Designing a minibinder against ribosomal silencing factor RsfS

The target was the ribosomal silencing factor RsfS from Gammaproteobacteria: MSKAEITLEQLETLLREALEDIKAEDVVCLDVRGRTPMTDLIVVATGRSTRHVASVADSVADDLREHGIRPLGVEGQPGSEWILLDLGDAVLHVMTPEARDFYRLERLWSVEEHGEAAQGGRD

The starting binder was: QSRATYLSVAFRILAMLVQNPDARSPEERRELREEAKRRAEEVLPADEVEELLDEPFGIREEYLEELRR

A model of the two together, with the target as the first chain:
């Protein structure tokens, strides 16, 4: 459950800014409302190494805390090729390039039946 | 048992079953499913892992209701 009093658009903006500040690459944001009850927004980003992946996750968590958004949980240990940051209304995946290519999480979104209708989300 | 752990396992299973380019043969798909199951059982009860494997695109609603508590 989200405890933050920000909109989903504001949360996406904060995430994109935090990821760009720590030089994460290839950021993709997926609005999954109405497709799965897991969360509202899925964000995937690339860190260049396992060390950079850890730094990205830490930096993003710190930035969000400064905006009053406390992560619900973190999965993935230092040295992991994939760290998950659970924000409630969003889930952030930070992966090395090798993990990103192997798992291809964003492909689930790109073959979605309503890709062209995504811009119509008013709520 | 944390929500982040559940989500991490669910997304790893989905990725392995749907997007893994090495899953071209029936034997390779079986091996990937076995590996995903083995990894998941290190952190989740076996009953929960089997349910995730049965519905790779839709997390069962009852799971989510229990995690919300």
């Amino acid at each position: 459950m989200s405890k933050a009093e920000i909109t989903l658009e504001q949360l996406e903006t904060l995430l994109r800014e935090a990821l760009e500040d720590i030089k994460a690459e290839d950021v993709v944001c997926l609005d999954v409302r109405g497709r799965t009850p897991m969360t509202d927004l899925i964000v995937v980003a690339t860190g260049r190494s396992t060390r950079h992946v850890a730094s990205v996750a830490d930096s993003v968590a710190d930035d969000l805390r400064e905006h009053g958004i406390r992560p619900l949980g973190v999965e993935g240990q230092p040295g992991s090729e994939w760290i998950l940051l659970d924000l409630g209304d969003a889930v952030l995946h930070v992966m090395t390039p090798e993990a990103r290519d192997f798992y291809r999480l964003e492909r689930l979104w790109s073959v979605e039946e309503h890709g062209e209708a995504a811009q119509g989300g008013r709520d | 048992q944390s929500r982040a752990t559940y989500l991490s396992v669910a997304f790893r299973i989905l990725a392995m079953l749907v997007q893994n380019p090495d899953a071209r043969s029936p034997e390779e798909r079986r091996e990937l499913r076995e590996e995903a199951k083995r990894r998941a059982e290190e952190v989740l009860p076996a009953d929960e892992v089997e349910e995730l494997l049965d519905e790779p695109f839709g997390i069962r609603e009852e799971y989510l209701e229990e995690l919300r508590r």

All structures and effects on binding here were computed, so they are plausible guesses rather than measurements.

The first candidate made the swaps L7->A/Q19->M in the binder's first helix and L64->R in its third. The starting design, serving as the parent, had no reliable placement on the target, so the old residues had no assignable contacts. The predicted effect was negative. The candidate could not be placed either, leaving the cause unclear.

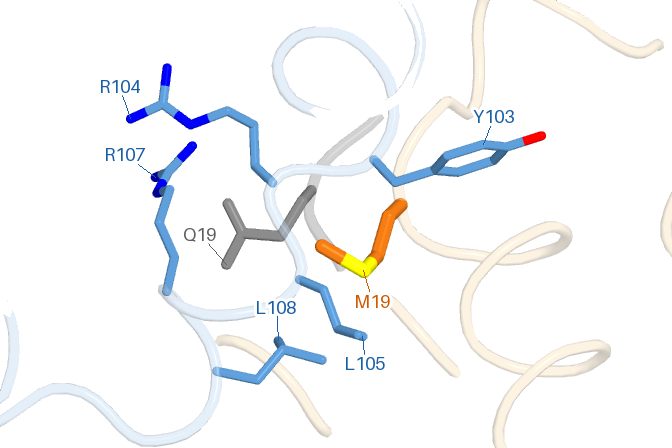
Q19->M near target Y103, R104 and L108, with the old side chain gray, the new one orange and target residues blue. These views use one predicted model apiece and draw its polar contacts as dashes; the text counts only contacts that most of the models share.

A4->L/F11->N/F57->M enlarged an alanine and removed two aromatic rings from the same parent. This was predicted to weaken binding, and no dependable pose emerged to explain why.

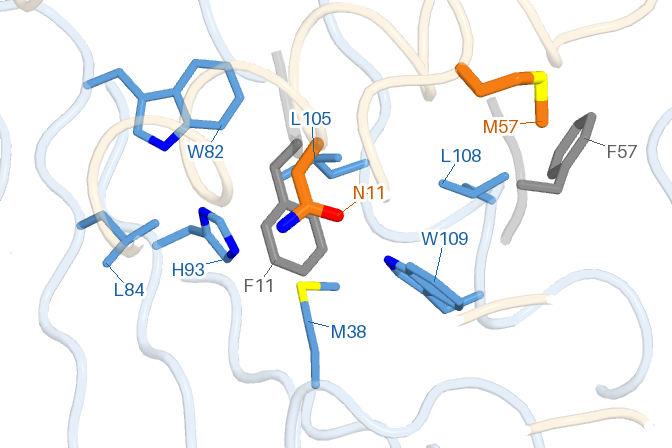
F11->N/F57->M with target M38, W82, L105 and W109.

A4->E/L7->I/F11->N made the first helix more polar. The result was a poorer predicted binder, again without trustworthy contacts.

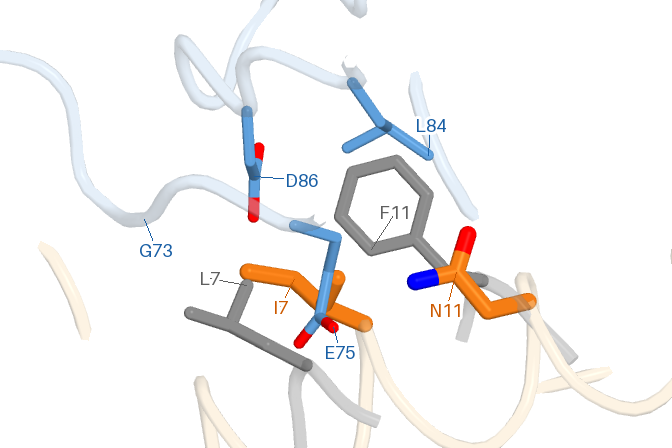
F11->N/L7->I with target G73, E75, L84 and D86, the old binder overlaid on the new pose.

T5->N/F11->L/R12->W took a ring from position 11 and put one at 12. The modelled interaction got weaker, and the binder's placement remained uncertain.

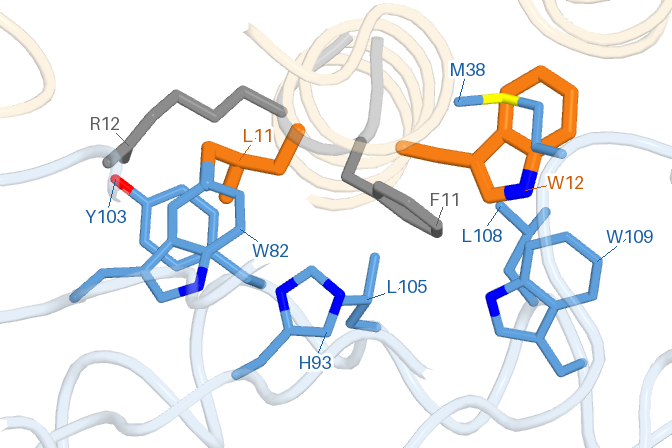
F11->L/R12->W with target W82, H93, Y103 and W109.

R12->F/A46->P/E66->R replaced a charge in the first helix with a ring and altered two positions in the third. These swaps were predicted to strengthen binding, and the candidate became the parent. A well-defined pose appeared, with binder F12 against target Y103, while P46 and R66 made no lasting target contact. Aromatic packing may have helped, but the swaps were not tested separately.

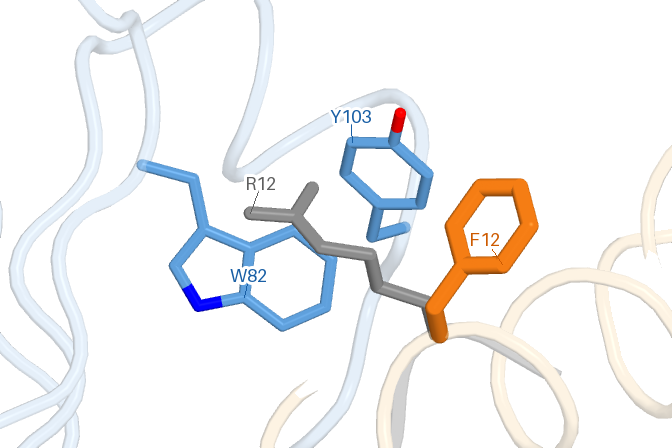
R12->F beside target W82 and Y103.

Next came R3->Q/A4->K/V18->M. In the parent, R3 formed a salt bridge with target D86 and hydrogen bonds to the backbone of M38 and G88. A4 lay against target G73 and V74, and V18 against target L108. The candidate was expected to be a much weaker binder. It lost its defined pose, perhaps because glutamine lacks arginine's charge and reach, or because lysine crowded the site of A4.

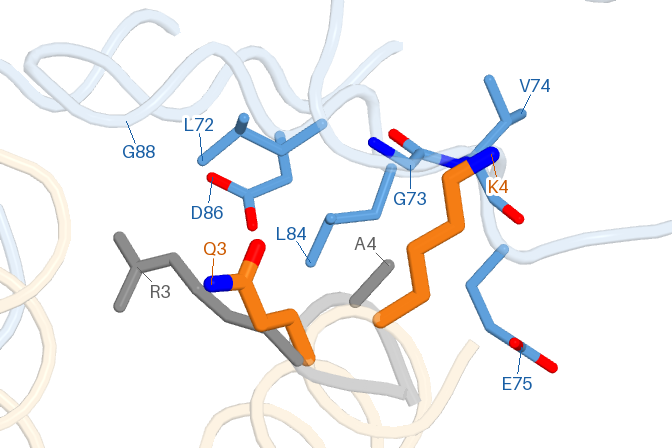
A4->K/R3->Q overlaid on the parent's pose, with target G73, V74, D86 and G88.

In A15->G/F57->M/R69->Q, the old A15 touched target Y103, F57 touched target M38 and hydrogen-bonded through its backbone to T36, and R69 had no steady partner. Predicted binding was about unchanged, and the parent was kept. G15 only grazed the target, M57 and Q69 had no steady partners, and A4 left target V74. Binder M16, however, gained contact with target F102 and Y103, which may have offset the losses.

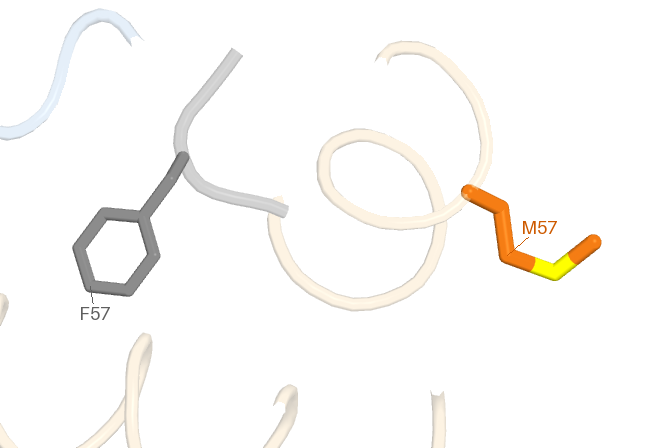
F57->M with the old binder overlaid on the new pose and no target residue near enough to draw.

E42->R/P56->V/Y63->F changed two residues without steady target contacts, along with Y63, which rested on target R35 and hydrogen-bonded to the backbone of L108. The modelled interaction got stronger, and all three swaps were carried forward. The pose shifted, setting F63 against target R107 and L108, while R42 and V56 stayed unengaged. Binder E55 gained a hydrogen bond to target T36 and contact with P37. These gains plausibly outweighed the approach of binder R66 to the like charge of target R35.

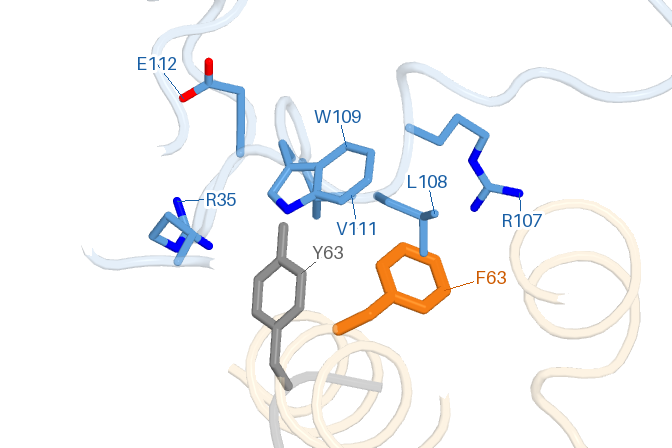
Y63->F among target R35, R107, L108 and V111.

R3->E/A4->L/L7->M reversed the charge paired with target D86, enlarged the alanine on target G73, and replaced the leucine touching target M38 and D86. The predicted effect was strongly negative. The binder took a different pose, with E3 at target V111, L4 among V32, R35, V111 and E112, and M7 at R107. Repulsion between E3 and target D86 could have helped dislodge it.

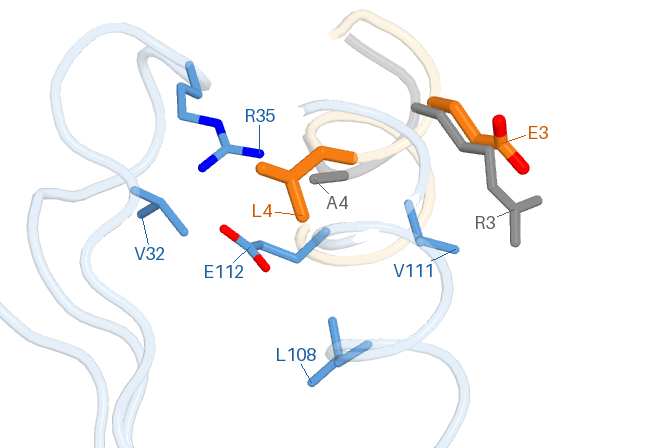
A4->L/R3->E near target V32, R35 and V111, the old binder overlaid on the new pose.

S2->H/F11->L/A15->M reached the center of the interface. F11 sat in a largely hydrophobic pocket of target M38, I42, H93, L105 and W109, A15 lay against target W82 and Y103, and S2 brushed target E75. This was a far poorer predicted binder, with no reliable pose. Leucine may have underfilled the pocket, and methionine may have been too long at 15.

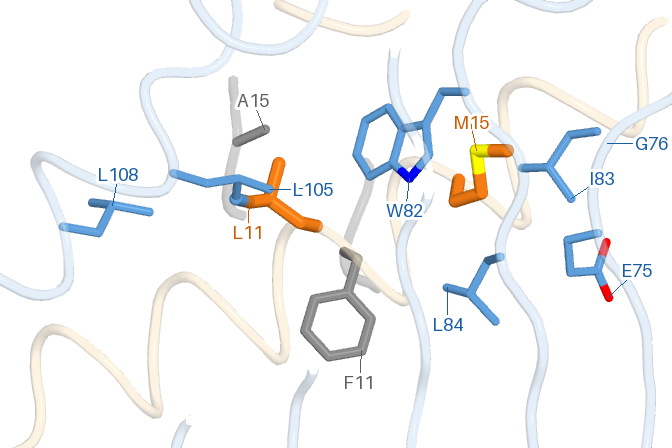
F11->L/A15->M with target W82, L84, L105 and L108.

T5->K/F11->W/F63->E enlarged that pocket residue and also replaced T5, hydrogen-bonded to target E75, and F63, which lay on target R107 and L108. Binding was predicted to weaken sharply, and the pose became uncertain. Tryptophan might not fit the pocket, while glutamate would be a poor substitute for a ring against leucine.

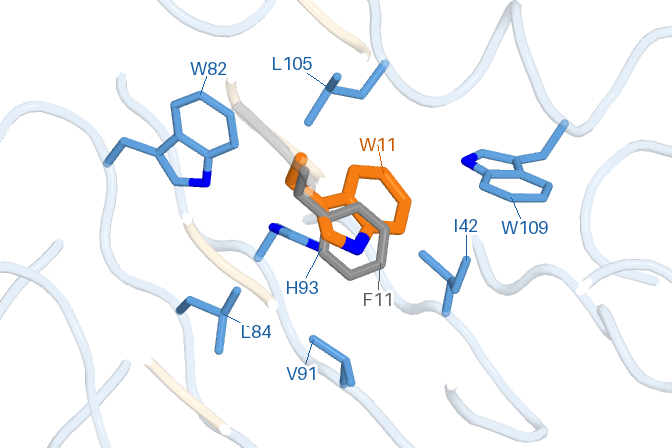
F11->W among target I42, W82, H93, L105 and W109.

In F12->A/P21->E/R69->Q, the old F12 touched target Y103, the loop residue P21 had no steady partner, and R69 skimmed target E113. The candidate was expected to be a much stronger binder and became the parent. E21 formed a salt bridge with target R107, while A12 only grazed target W82 and Q69 still skimmed E113. The new charge pair is a likely contributor, although it was not isolated. The ring at 12 was evidently dispensable in this design.

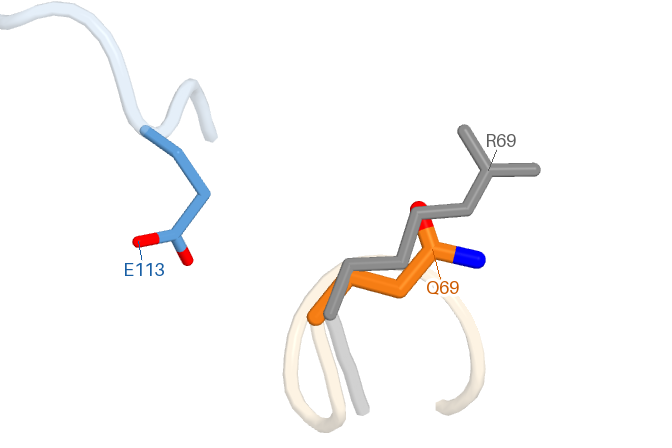
R69->Q beside target E113.

A4->R/Q19->L/E21->W replaced the alanine on target G73, the glutamate paired with target R107, and Q19, which lay against target F102 and hydrogen-bonded to its backbone. The modelled interaction got far weaker, and no clear pose remained. Leucine and tryptophan cannot reproduce that hydrogen bond and salt bridge, and arginine was probably too bulky at 4.

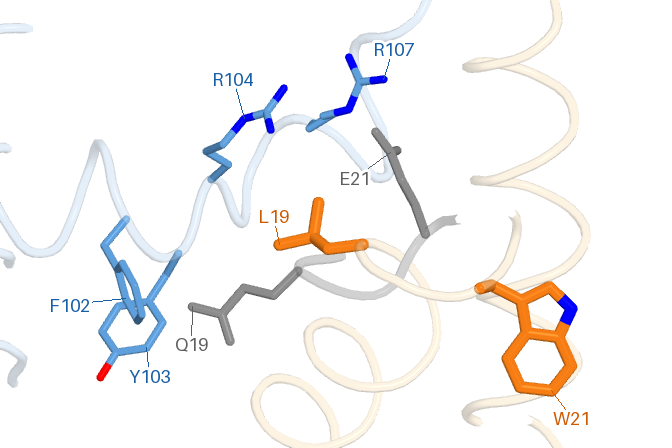
Q19->L/E21->W overlaid on the parent's pose, with target F102, Y103, R104 and R107.

F11->I/L14->F/V18->I reshaped the hydrophobic face of the first helix. F11 filled its pocket, now including target W82, L14 touched target L108 and W109, and V18 touched target R104 and L108. The predicted effect was large and negative, and the binder could no longer be placed reliably. All three positions stayed nonpolar, suggesting that shape mattered as well as hydrophobicity.

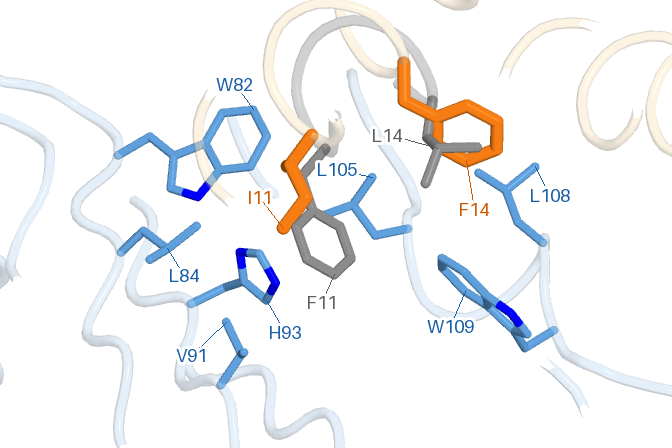
F11->I/L14->F with target W82, H93, L108 and W109.

A4->W/Q19->W/I59->D changed the residues at target G73 and F102, together with I59, which rested on target L108 and W109. A much weaker binder was expected, and the pose was lost. Burying aspartate against nonpolar side chains would be costly, though either tryptophan could also have been responsible.

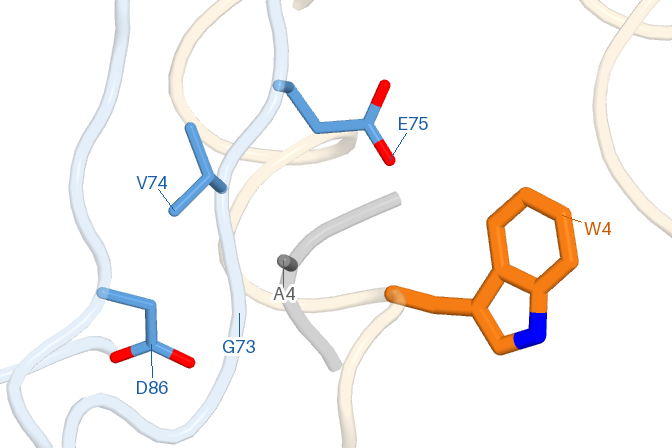
A4->W overlaid on the parent's pose, with target G73, V74, E75 and D86.

In S8->E/Q19->W/L67->I, the old residues touched target E75, F102 and V111, respectively. The swaps were predicted to weaken binding greatly. E8 reached target W82 but sat near the like charge of E75. W19 hydrogen-bonded to the backbone of target Y103 and lay against R104, R107 and L108, while I67 lost steady contact. Elsewhere, binder A15 and I59 lost some packing as A4 and A12 gained some. Repulsion and disturbed packing probably outweighed the added contacts.

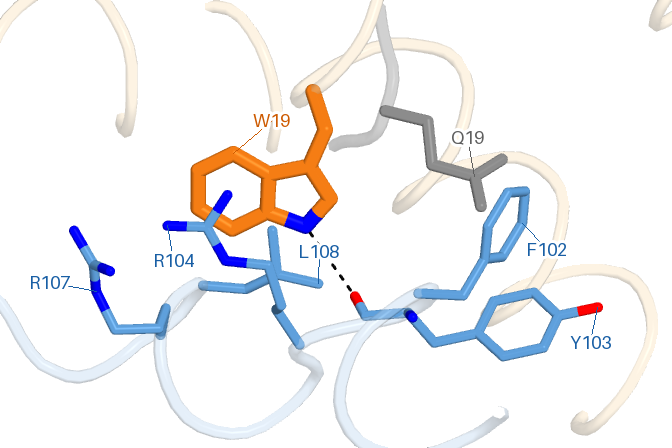
Q19->W with target F102, Y103, R104, R107 and L108.

A4->I/E21->I/F63->V replaced the alanine on target G73, the partner of target R107, and the ring spanning target R107, L108 and V111. This gave a far poorer predicted binder. I4 touched target G73, V74 and E75, but binder T5 lost its hydrogen bond to E75. I21 had no steady partner, and V63 reached only target L108. The lost polar contacts and smaller side chain at 63 may all have contributed.

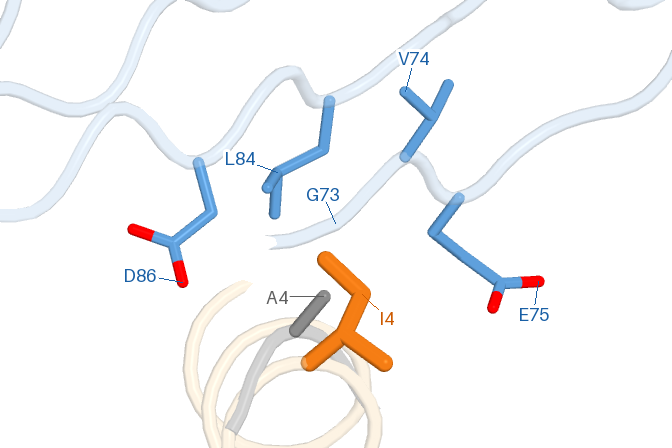
A4->I beside target G73, V74 and E75.

The best design combined A46->P/E66->R, E42->R/P56->V/Y63->F and P21->E/R69->Q with alanine at 12, reached by way of phenylalanine. It had a well-defined modelled interface and was a far better predicted binder than the start: QSRATYLSVAFAILAMLVQNEDARSPEERRELREEAKRRAERVLPPDEVEELLDEVFGIREEFLERLRQ

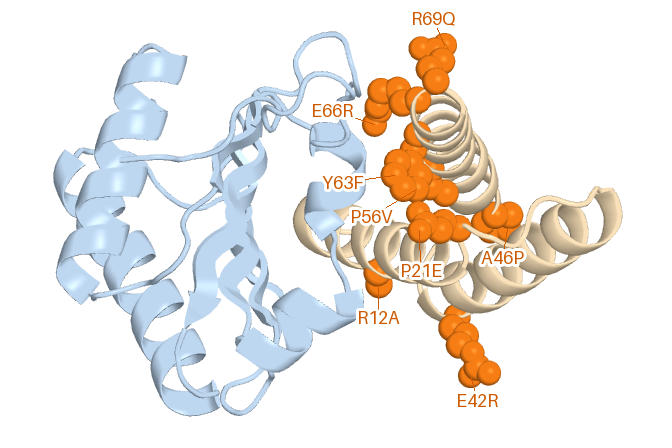
The final complex, with the target pale blue, the binder pale orange and side chains that differ from the start as orange spheres.

The predictions favor a closely fitted hydrophobic center: phenylalanine at binder position 11 in the pocket of target M38, I42, W82, H93, L105 and W109, flanked by binder L7, L14 and V18. From the third helix, nonpolar I59, F63 and L67 cover target L108, W109 and V111. Alanine appears to suit position 4, against target G73, and position 15, against target W82 and Y103.

Around this center, the predictions favor matched polar partners: binder R3 with target D86 and nearby backbone, T5 with target E75, Q19 with the backbone of target F102, E21 with target R107, and E55 with target T36. Because the swaps came in groups, each preference is an inference. On that evidence, the things to avoid are bulk at 4, reshaping the center, losing the polar contacts at 3, 19 and 21, and placing acids beside target E75 or D86 or against L108 and W109.